# A helical minibinder against an Acinetobacter MBG domain

The target is an MBG domain-containing protein from Acinetobacter.

Target sequence: AGFTATGLVNGETESVLSDVTATVTAKDAGKYNNTVTGVDKNYELSFVDGSLDIAKAKATVTANSISTTYNGKDQTAAGFSATGLVNGETESVLSGVTATVTAKDAGKYTNTATGLDKNYELSFVDGALDIAKAKATVTANSVSTIYNGKDQTAA

Starting binder: SEEDQQEEDDIFDRYTQQLQQLQQRLQEASREGNEEQHSQLLQQMYQLYQQYDQEMDQLYDEMRRRSRERRRRRQ

Folding the sequences together gives this model.
Amino acid sequence: AGFTATGLVNGETESVLSDVTATVTAKDAGKYNNTVTGVDKNYELSFVDGSLDIAKAKATVTANSISTTYNGKDQTAAGFSATGLVNGETESVLSGVTATVTAKDAGKYTNTATGLDKNYELSFVDGALDIAKAKATVTANSVSTIYNGKDQTAA
Amino acid sequence: SEEDQQEEDDIFDRYTQQLQQLQQRLQEASREGNEEQHSQLLQQMYQLYQQYDQEMDQLYDEMRRRSRERRRRRQ
């Protein structure tokens, strides 16, 4: 961005201040000072700096969910998806974000994403690991025997 | 400046580490079915995000003050 000046005489415009510059360029979110520099042969200059404020873009991170069945081993819901990313960026730019949950027993477990990004203001949506019970059949033993006047047991 | 960028990075890294530690504790609470501790850890996590925002805002205010000081000294 350029600059403006007051106190110029004889209808002169900012163009007479050819040695004065005021430019700042940045990509990342943040607040940057726009420092005015320069001198002029005919004017005693006082500078008031400007600024460049780049706000974070907003994005939503949703932790992944898995529905599965008890298998006797650790099972994991990992990862996340994101919406609101700009300039064609993908989830890979959110390198500070993690989401994972691991469990073995049947149950429902929350997958909570966390993290920060320098360029995105993140909102988080939980995922889940849902481990259903496996099915099993238990069949009692049968015993065939003959009366003997004593207690007899099937086991 | 390079100094300002390093201070931003230091704050970012410090809070990222703390959030990762809380996430591990959240995972443990979830596996144990400890809903009360899970809720308490979520509250702590929310507080960390707020503290991070506050600390970053303070840094940006200080960075503007330093820029005004540097200009004054050059004149």

Nothing here is measured in the lab: every structure and every outcome is a computed prediction.

## The middle of helix 1 and the length of helix 2

Round 1 makes L26H+R64K+R71K in the starting binder, our first parent. L26 in helix 1 rests on target T112. In helix 2, R64 grazes target K31, while R71 hydrogen-bonds to the target's V36 backbone, lies against F47 and forms a salt bridge with D49. The variant is predicted to lose affinity. H26 and K71 make only glancing contacts, K64 makes none that lasts, and the pose shifts. Lysine probably cannot reproduce arginine's network at 71, though the other substitutions may contribute.

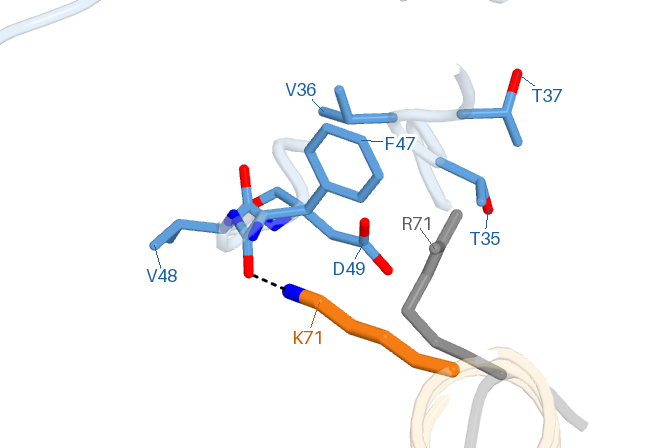
R71K beside target V36, F47 and D49, with the old side chain gray, the new one orange and target residues blue. These views use one predicted model apiece and draw its polar contacts as dashes; the discussion ignores those that don't recur across predictions.

Round 2 is Q23G+R71H+R74A. Besides R71, it replaces R74, which has no steady partner, and Q23, which hydrogen-bonds to the target backbone at T98 and T112 and leans on T114. The computed effect is unfavorable. G23 only brushes target T114, and H71 keeps target V36 and F47 but loses the salt bridge. The missing polar contacts are the likely cost.

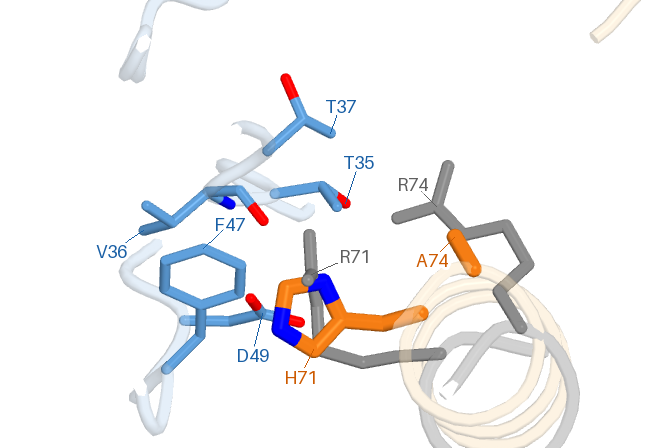
R71H and R74A with target V36, F47 and D49.

Round 3 tries L42F+Y49S+Q75Y. L42 skims target T112, Q75 is free, and Y49 covers target L116 and F124 while bonding to the G115 backbone. This is a predicted loss for binding. F42 settles on target T112 and Y75 on target F47, but S49 hardly reaches L116. Uncovering that hydrophobic patch seems to outweigh the additions.

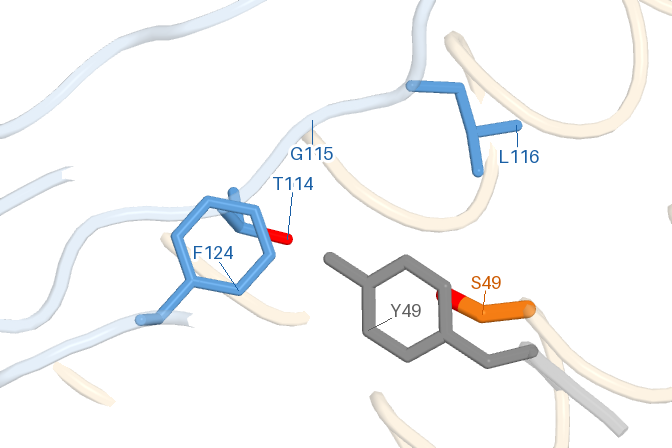
Y49S with target G115, L116 and F124.

Round 4, Q23E+L42A+M63L, changes the backbone-binding glutamine and two light contacts, L42 with target T112 and M63 with target K31. Affinity is expected to fall. A42 and L63 hold nothing, and E23 keeps only its packing against target T114. Glutamate lacks the amide NH2 that can donate to backbone carbonyls, which may explain the lost bonds.

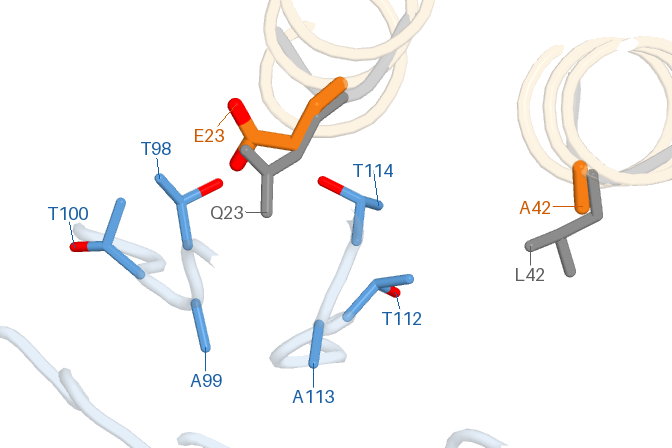
Q23E and L42A with target T98, T112 and T114.

In round 5, T16V+Q23L+Q27E replaces Q23 along with T16, which grazes target L116, and Q27, which bonds to the backbone of target T100. The prediction is strongly unfavorable. The binder cannot be placed reliably, so there are no new contacts to read; removing both amides is a plausible cause.

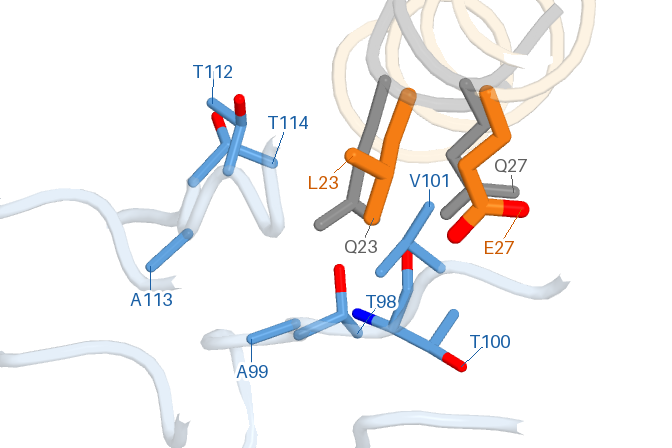
Q23L and Q27E with target T98, T100 and T112.

Round 6 is L26M+R31I+L42V. L26 and, more faintly, L42 touch target T112, while R31 lies on target T102. The set is modelled as binding-neutral, and the parent stays. M26 still meets target T112, I31 moves to target Y109, and V42 loses touch. One modest packing arrangement apparently stands in for another.

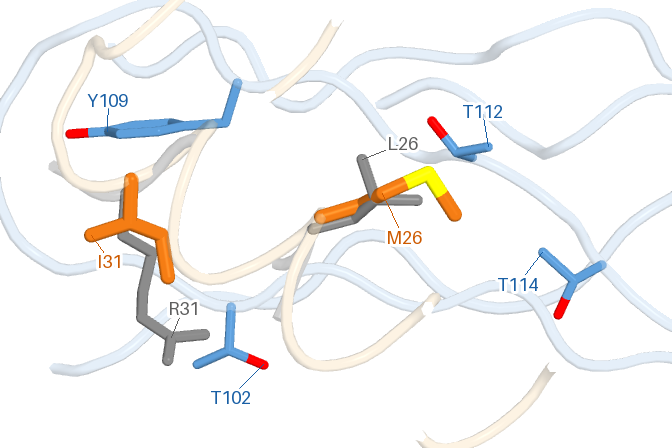
R31I and L26M with target T102, Y109 and T112.

Round 7, Q23R+Y49Q, alters the glutamine between target T98 and T112 and the tyrosine over target L116 and F124. Predicted affinity drops sharply. No trustworthy pose emerges, perhaps because each helix gives up an anchor at once.

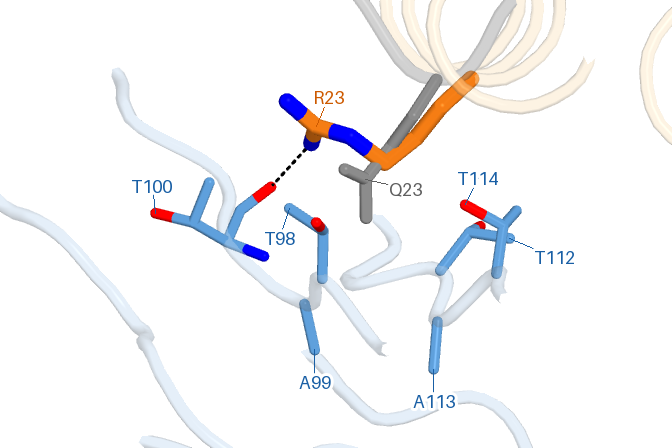
Q23R with target T98, T112 and T114.

## Around target L116 and K31

Round 8 makes D9E+R31F+R64Y. D9 forms a salt bridge with target K118, R31 contacts target T102, and R64 just reaches target K31. The computed effect is very unfavorable. E9 loses the bridge, F31 lies on target Y109, Y64 skims target N33, and binder S30 releases the target's T110 backbone. These polar losses may matter, but they do not clearly explain so large a drop.

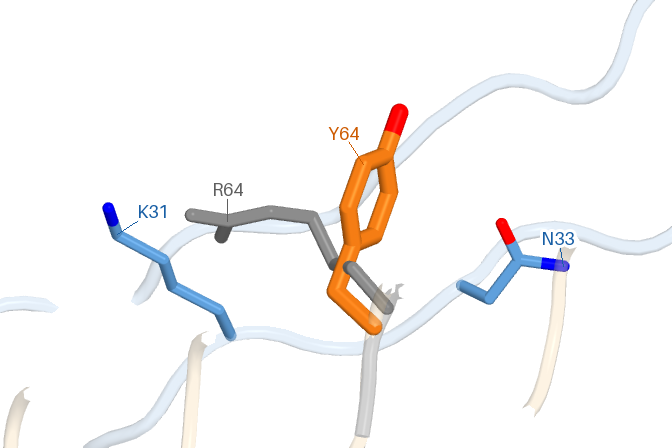
R64Y with target K31 and N33.

Round 9 is Y52F+R71I+Q75M. Y52 sits against target L116, R71 holds target V36, F47 and D49, and Q75 is unengaged. This is a large predicted loss for binding. The complex is too uncertain to interpret. Isoleucine cannot supply R71's salt bridge, but the missing Y52 hydroxyl could also count.

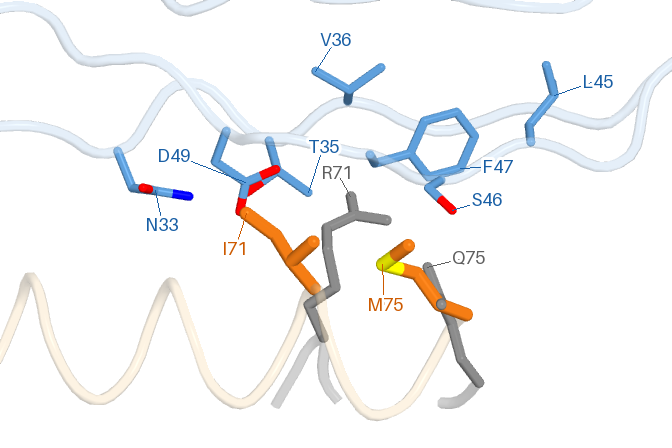
R71I and Q75M, with the variant laid onto the parent's pose, near target V36, F47 and D49.

Round 10 tries L19A+M63R, where L19 leans on target L116 and M63 brushes target K31. The variant is predicted to gain affinity and becomes the parent. A19 has no steady contact, and R63 makes a backbone hydrogen bond with target N33. Binder H38 now engages target T112 and binder Y49 lies against target G115, although binder Q23, L26 and Q27 each give up a contact. A smaller residue at 19 may let the helices reseat, but the two substitutions cannot be separated.

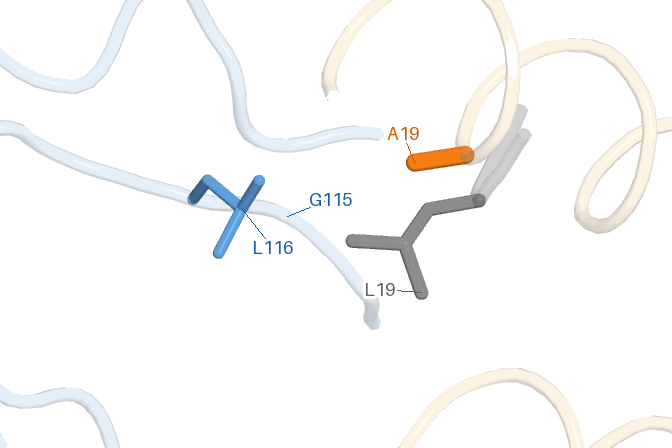
L19A with target G115 and L116.

Round 11 adds Y60Q+S67H to this parent. Y60 covers target G30 and K31, and S67 lightly touches target N33, T35 and D49. The modelled effect is unfavorable. Q60 keeps the same partners and H67 adds hydrogen bonds to target T35 and D49, while binder R64 loses one to target N33. The contacts explain this poorly; perhaps a ring covers the glycine better.

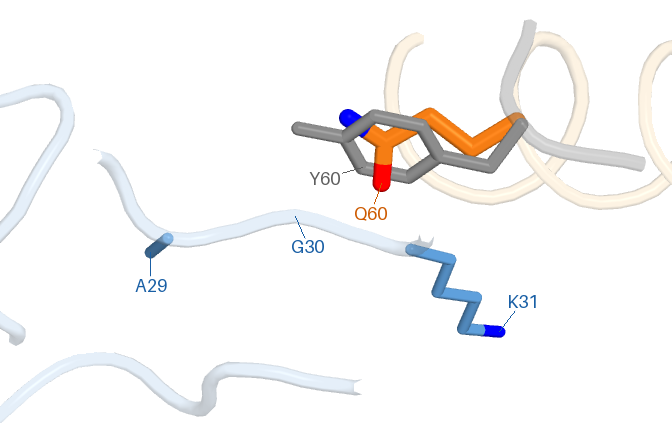
Y60Q with target A29, G30 and K31.

## The threonine-rich face and its borders

Round 12 is Q27A+L42K+M45F. Q27 rests on target T100, L42 grazes target T112 and T114, and M45 contacts T114. This is a predicted gain for binding, and all three substitutions pass into the parent. A27 meets target V101, K42 lies along target T112 and pairs with D126, and F45 spreads over target T114, G115 and F124. The binder's A19 backbone now bonds to target T114, and Q23 trades the target's T98 backbone for that of T100. The new charge pair, broader packing and a closer helix 1 could all contribute.

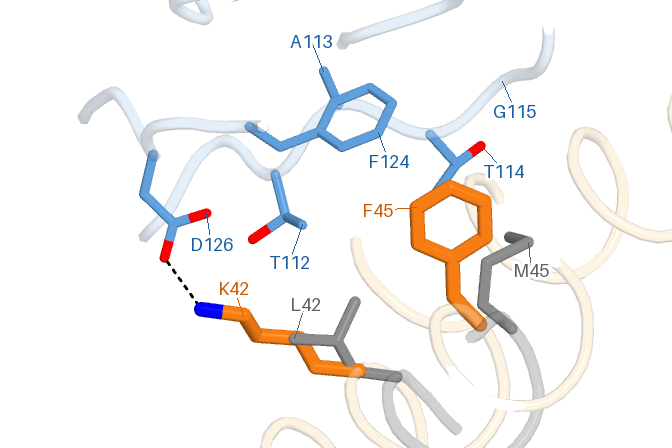
M45F and L42K with target T112, T114, F124 and D126.

Round 13 makes Q23Y+L26F+R71E. Q23 bonds to the target backbone at T100 and T112, L26 touches target T112, and R71 pairs with target D49. The variant is expected to lose much of its affinity. Y23 keeps both backbone bonds and F26 reaches target T112 and T114, but binder A19 and A27 lose their contacts. E71, despite new backbone bonds, puts its charge beside target D49. Repulsion there and crowding under helix 1 are both plausible.

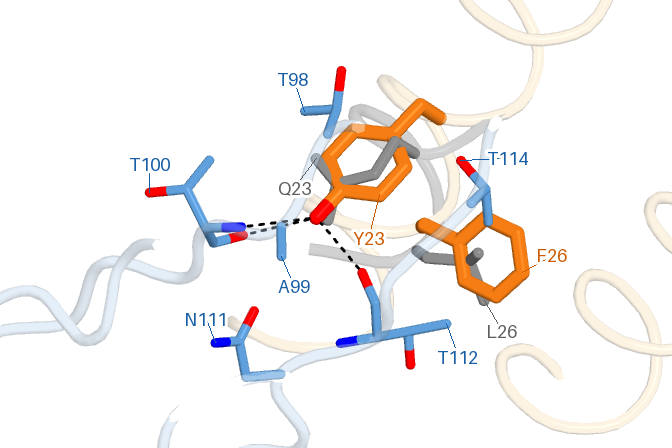
Q23Y and L26F with target T98, T100, T112 and T114.

Round 14 is F12Y+Y52K+R64D. F12 lies across target L116, D117 and K118, and Y52 touches L116. R64 now hydrogen-bonds to target Y32 and N33 and pairs with the target's D53. The prediction is unfavorable. Y12 bonds to target K56 but leaves L116, K52 brings positive charge near that same lysine, and D64 disengages. The binder's own D53 also loses its bridge to target K56, so poorer charge matching probably contributes.

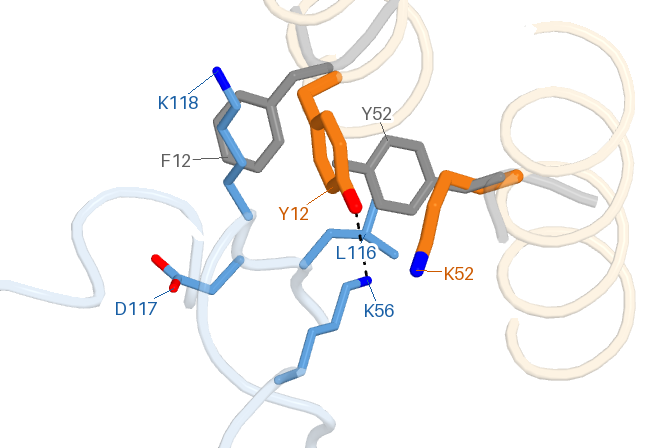
F12Y and Y52K with target K56, L116, D117 and K118.

Round 15 tries Q20E+L26I+R31Q. Q20 skims target G96, T98 and T114, L26 sits on target T112, and R31 on target A103. This is a computed loss for binding. E20 has no lasting partner, I26 keeps T112, and Q31 moves to target T102. Binder A19 loses its bond to target T114, and binder Q23 swaps the target's T100 backbone for T114, suggesting that helix 1 sits less well.

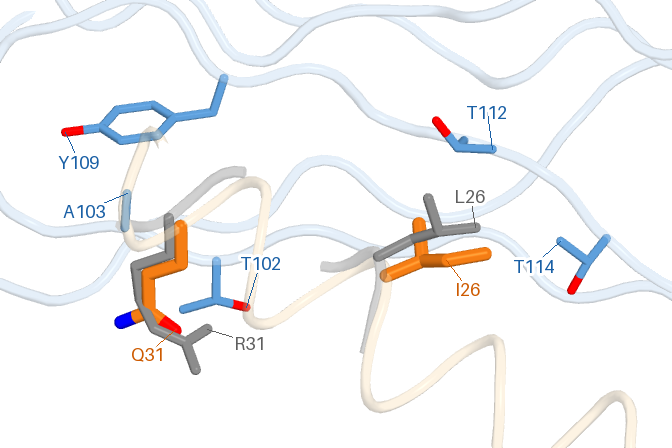
R31Q and L26I with target T102, A103 and T112.

In round 16, L26W+F45A+Q75K replaces L26 on target T112, F45 over target T114, G115 and F124, and Q75, now bonded to the target's F47 backbone. Predicted affinity falls steeply. W26 contacts target T112 and T114, A45 holds nothing, and K75 only brushes target S46. Binder A19 and Q23 lose contacts too. The tryptophan apparently cannot make up for the missing phenylalanine, and may itself displace helix 1.

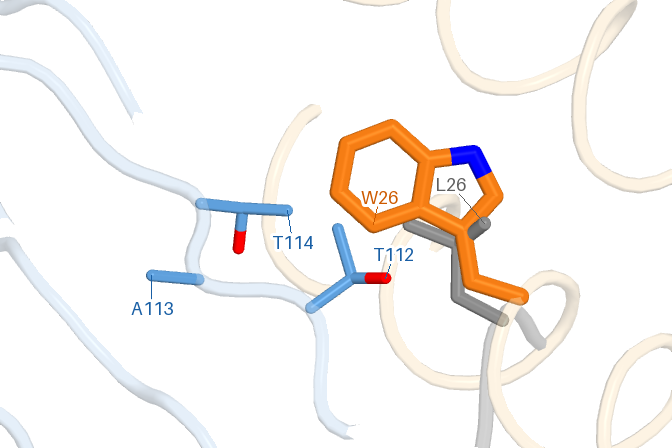
L26W with target T112, A113 and T114.

Round 17 is A27E+Y52V, with A27 starting against target V101 and Y52 against target L116. The modelled effect is strongly unfavorable. E27 contacts target T100 and V101 and bonds to the T102 backbone, and V52 still reaches L116. However, binder A19 loses its bond and Q23 comes off target T98 and A99. Accommodating glutamate may unseat its neighbors, though losing the ring at 52 could matter as well.

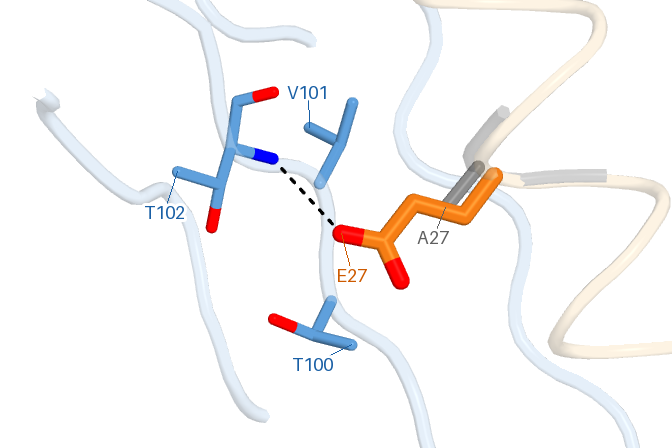
A27E with target T100, V101 and T102.

Round 18 makes A27G+R31E+K42R. A27 touches target V101, R31 touches target A103, and K42 engages target T112 and D126. This is a large predicted loss for binding. R42 keeps the salt bridge but leaves T112, G27 loses contact, and E31 only grazes target T102 and Y109. Binder A19 and Q23 lose the same contacts as in round 17. Thinner packing and glycine's poor helix propensity are likely contributors.

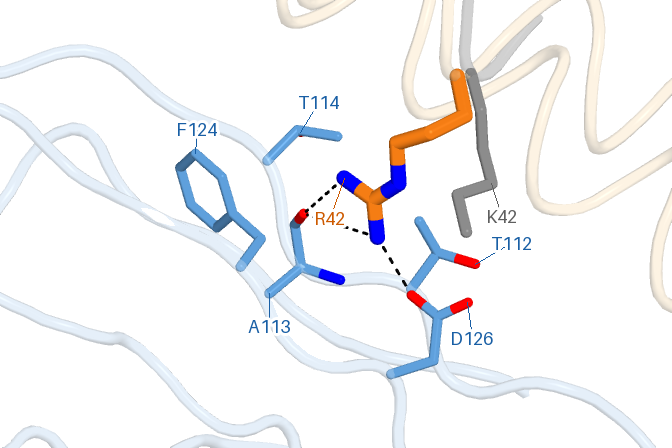
K42R with target T112, F124 and D126.

## The whole interface

The best design comes from round 12. It carries L19A+Q27A+L42K+M45F+M63R, has a confidently modelled interface, and is predicted to bind far better than the start.

Final binder: SEEDQQEEDDIFDRYTQQAQQLQQRLAEASREGNEEQHSQLKQQFYQLYQQYDQEMDQLYDERRRRSRERRRRRQ

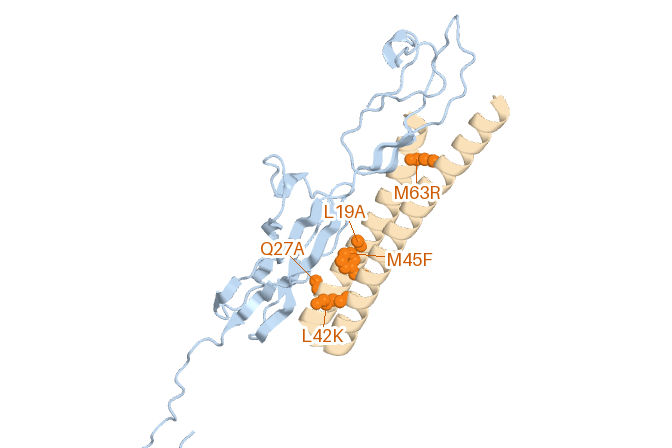
The final complex, with the target pale blue, the binder pale orange and side chains that differ from the start as orange spheres.

Because substitutions always come in groups, preferences at single positions are inferences. On helix 1, the predictions favor glutamine at 23, bonding to the target backbone among the threonines; every variant replacing it fares worse. They favor alanine on either side, at 19 and 27, and a medium hydrophobe at 26, leucine or perhaps methionine. Binder S30 adds a bond to the target's T110 backbone.

Over target T114, G115, L116 and F124, the predictions favor aromatic cover from binder F12, F45, Y49 and Y52, with Y60 farther along on target G30 and K31. Around this they favor matched charges: binder D9 with target K118, binder K42 with target D126, binder D53 with target K56, binder R64 with target D53, and binder R71 with target D49.

They argue against small residues at 45 or 49, rings at 23 or 26, glutamate or glycine at 27, and like charges beside target D49 or K56. Above all, they favor keeping the existing backbone bonds and salt bridges, since variants that add a contact while disturbing these often fare worse.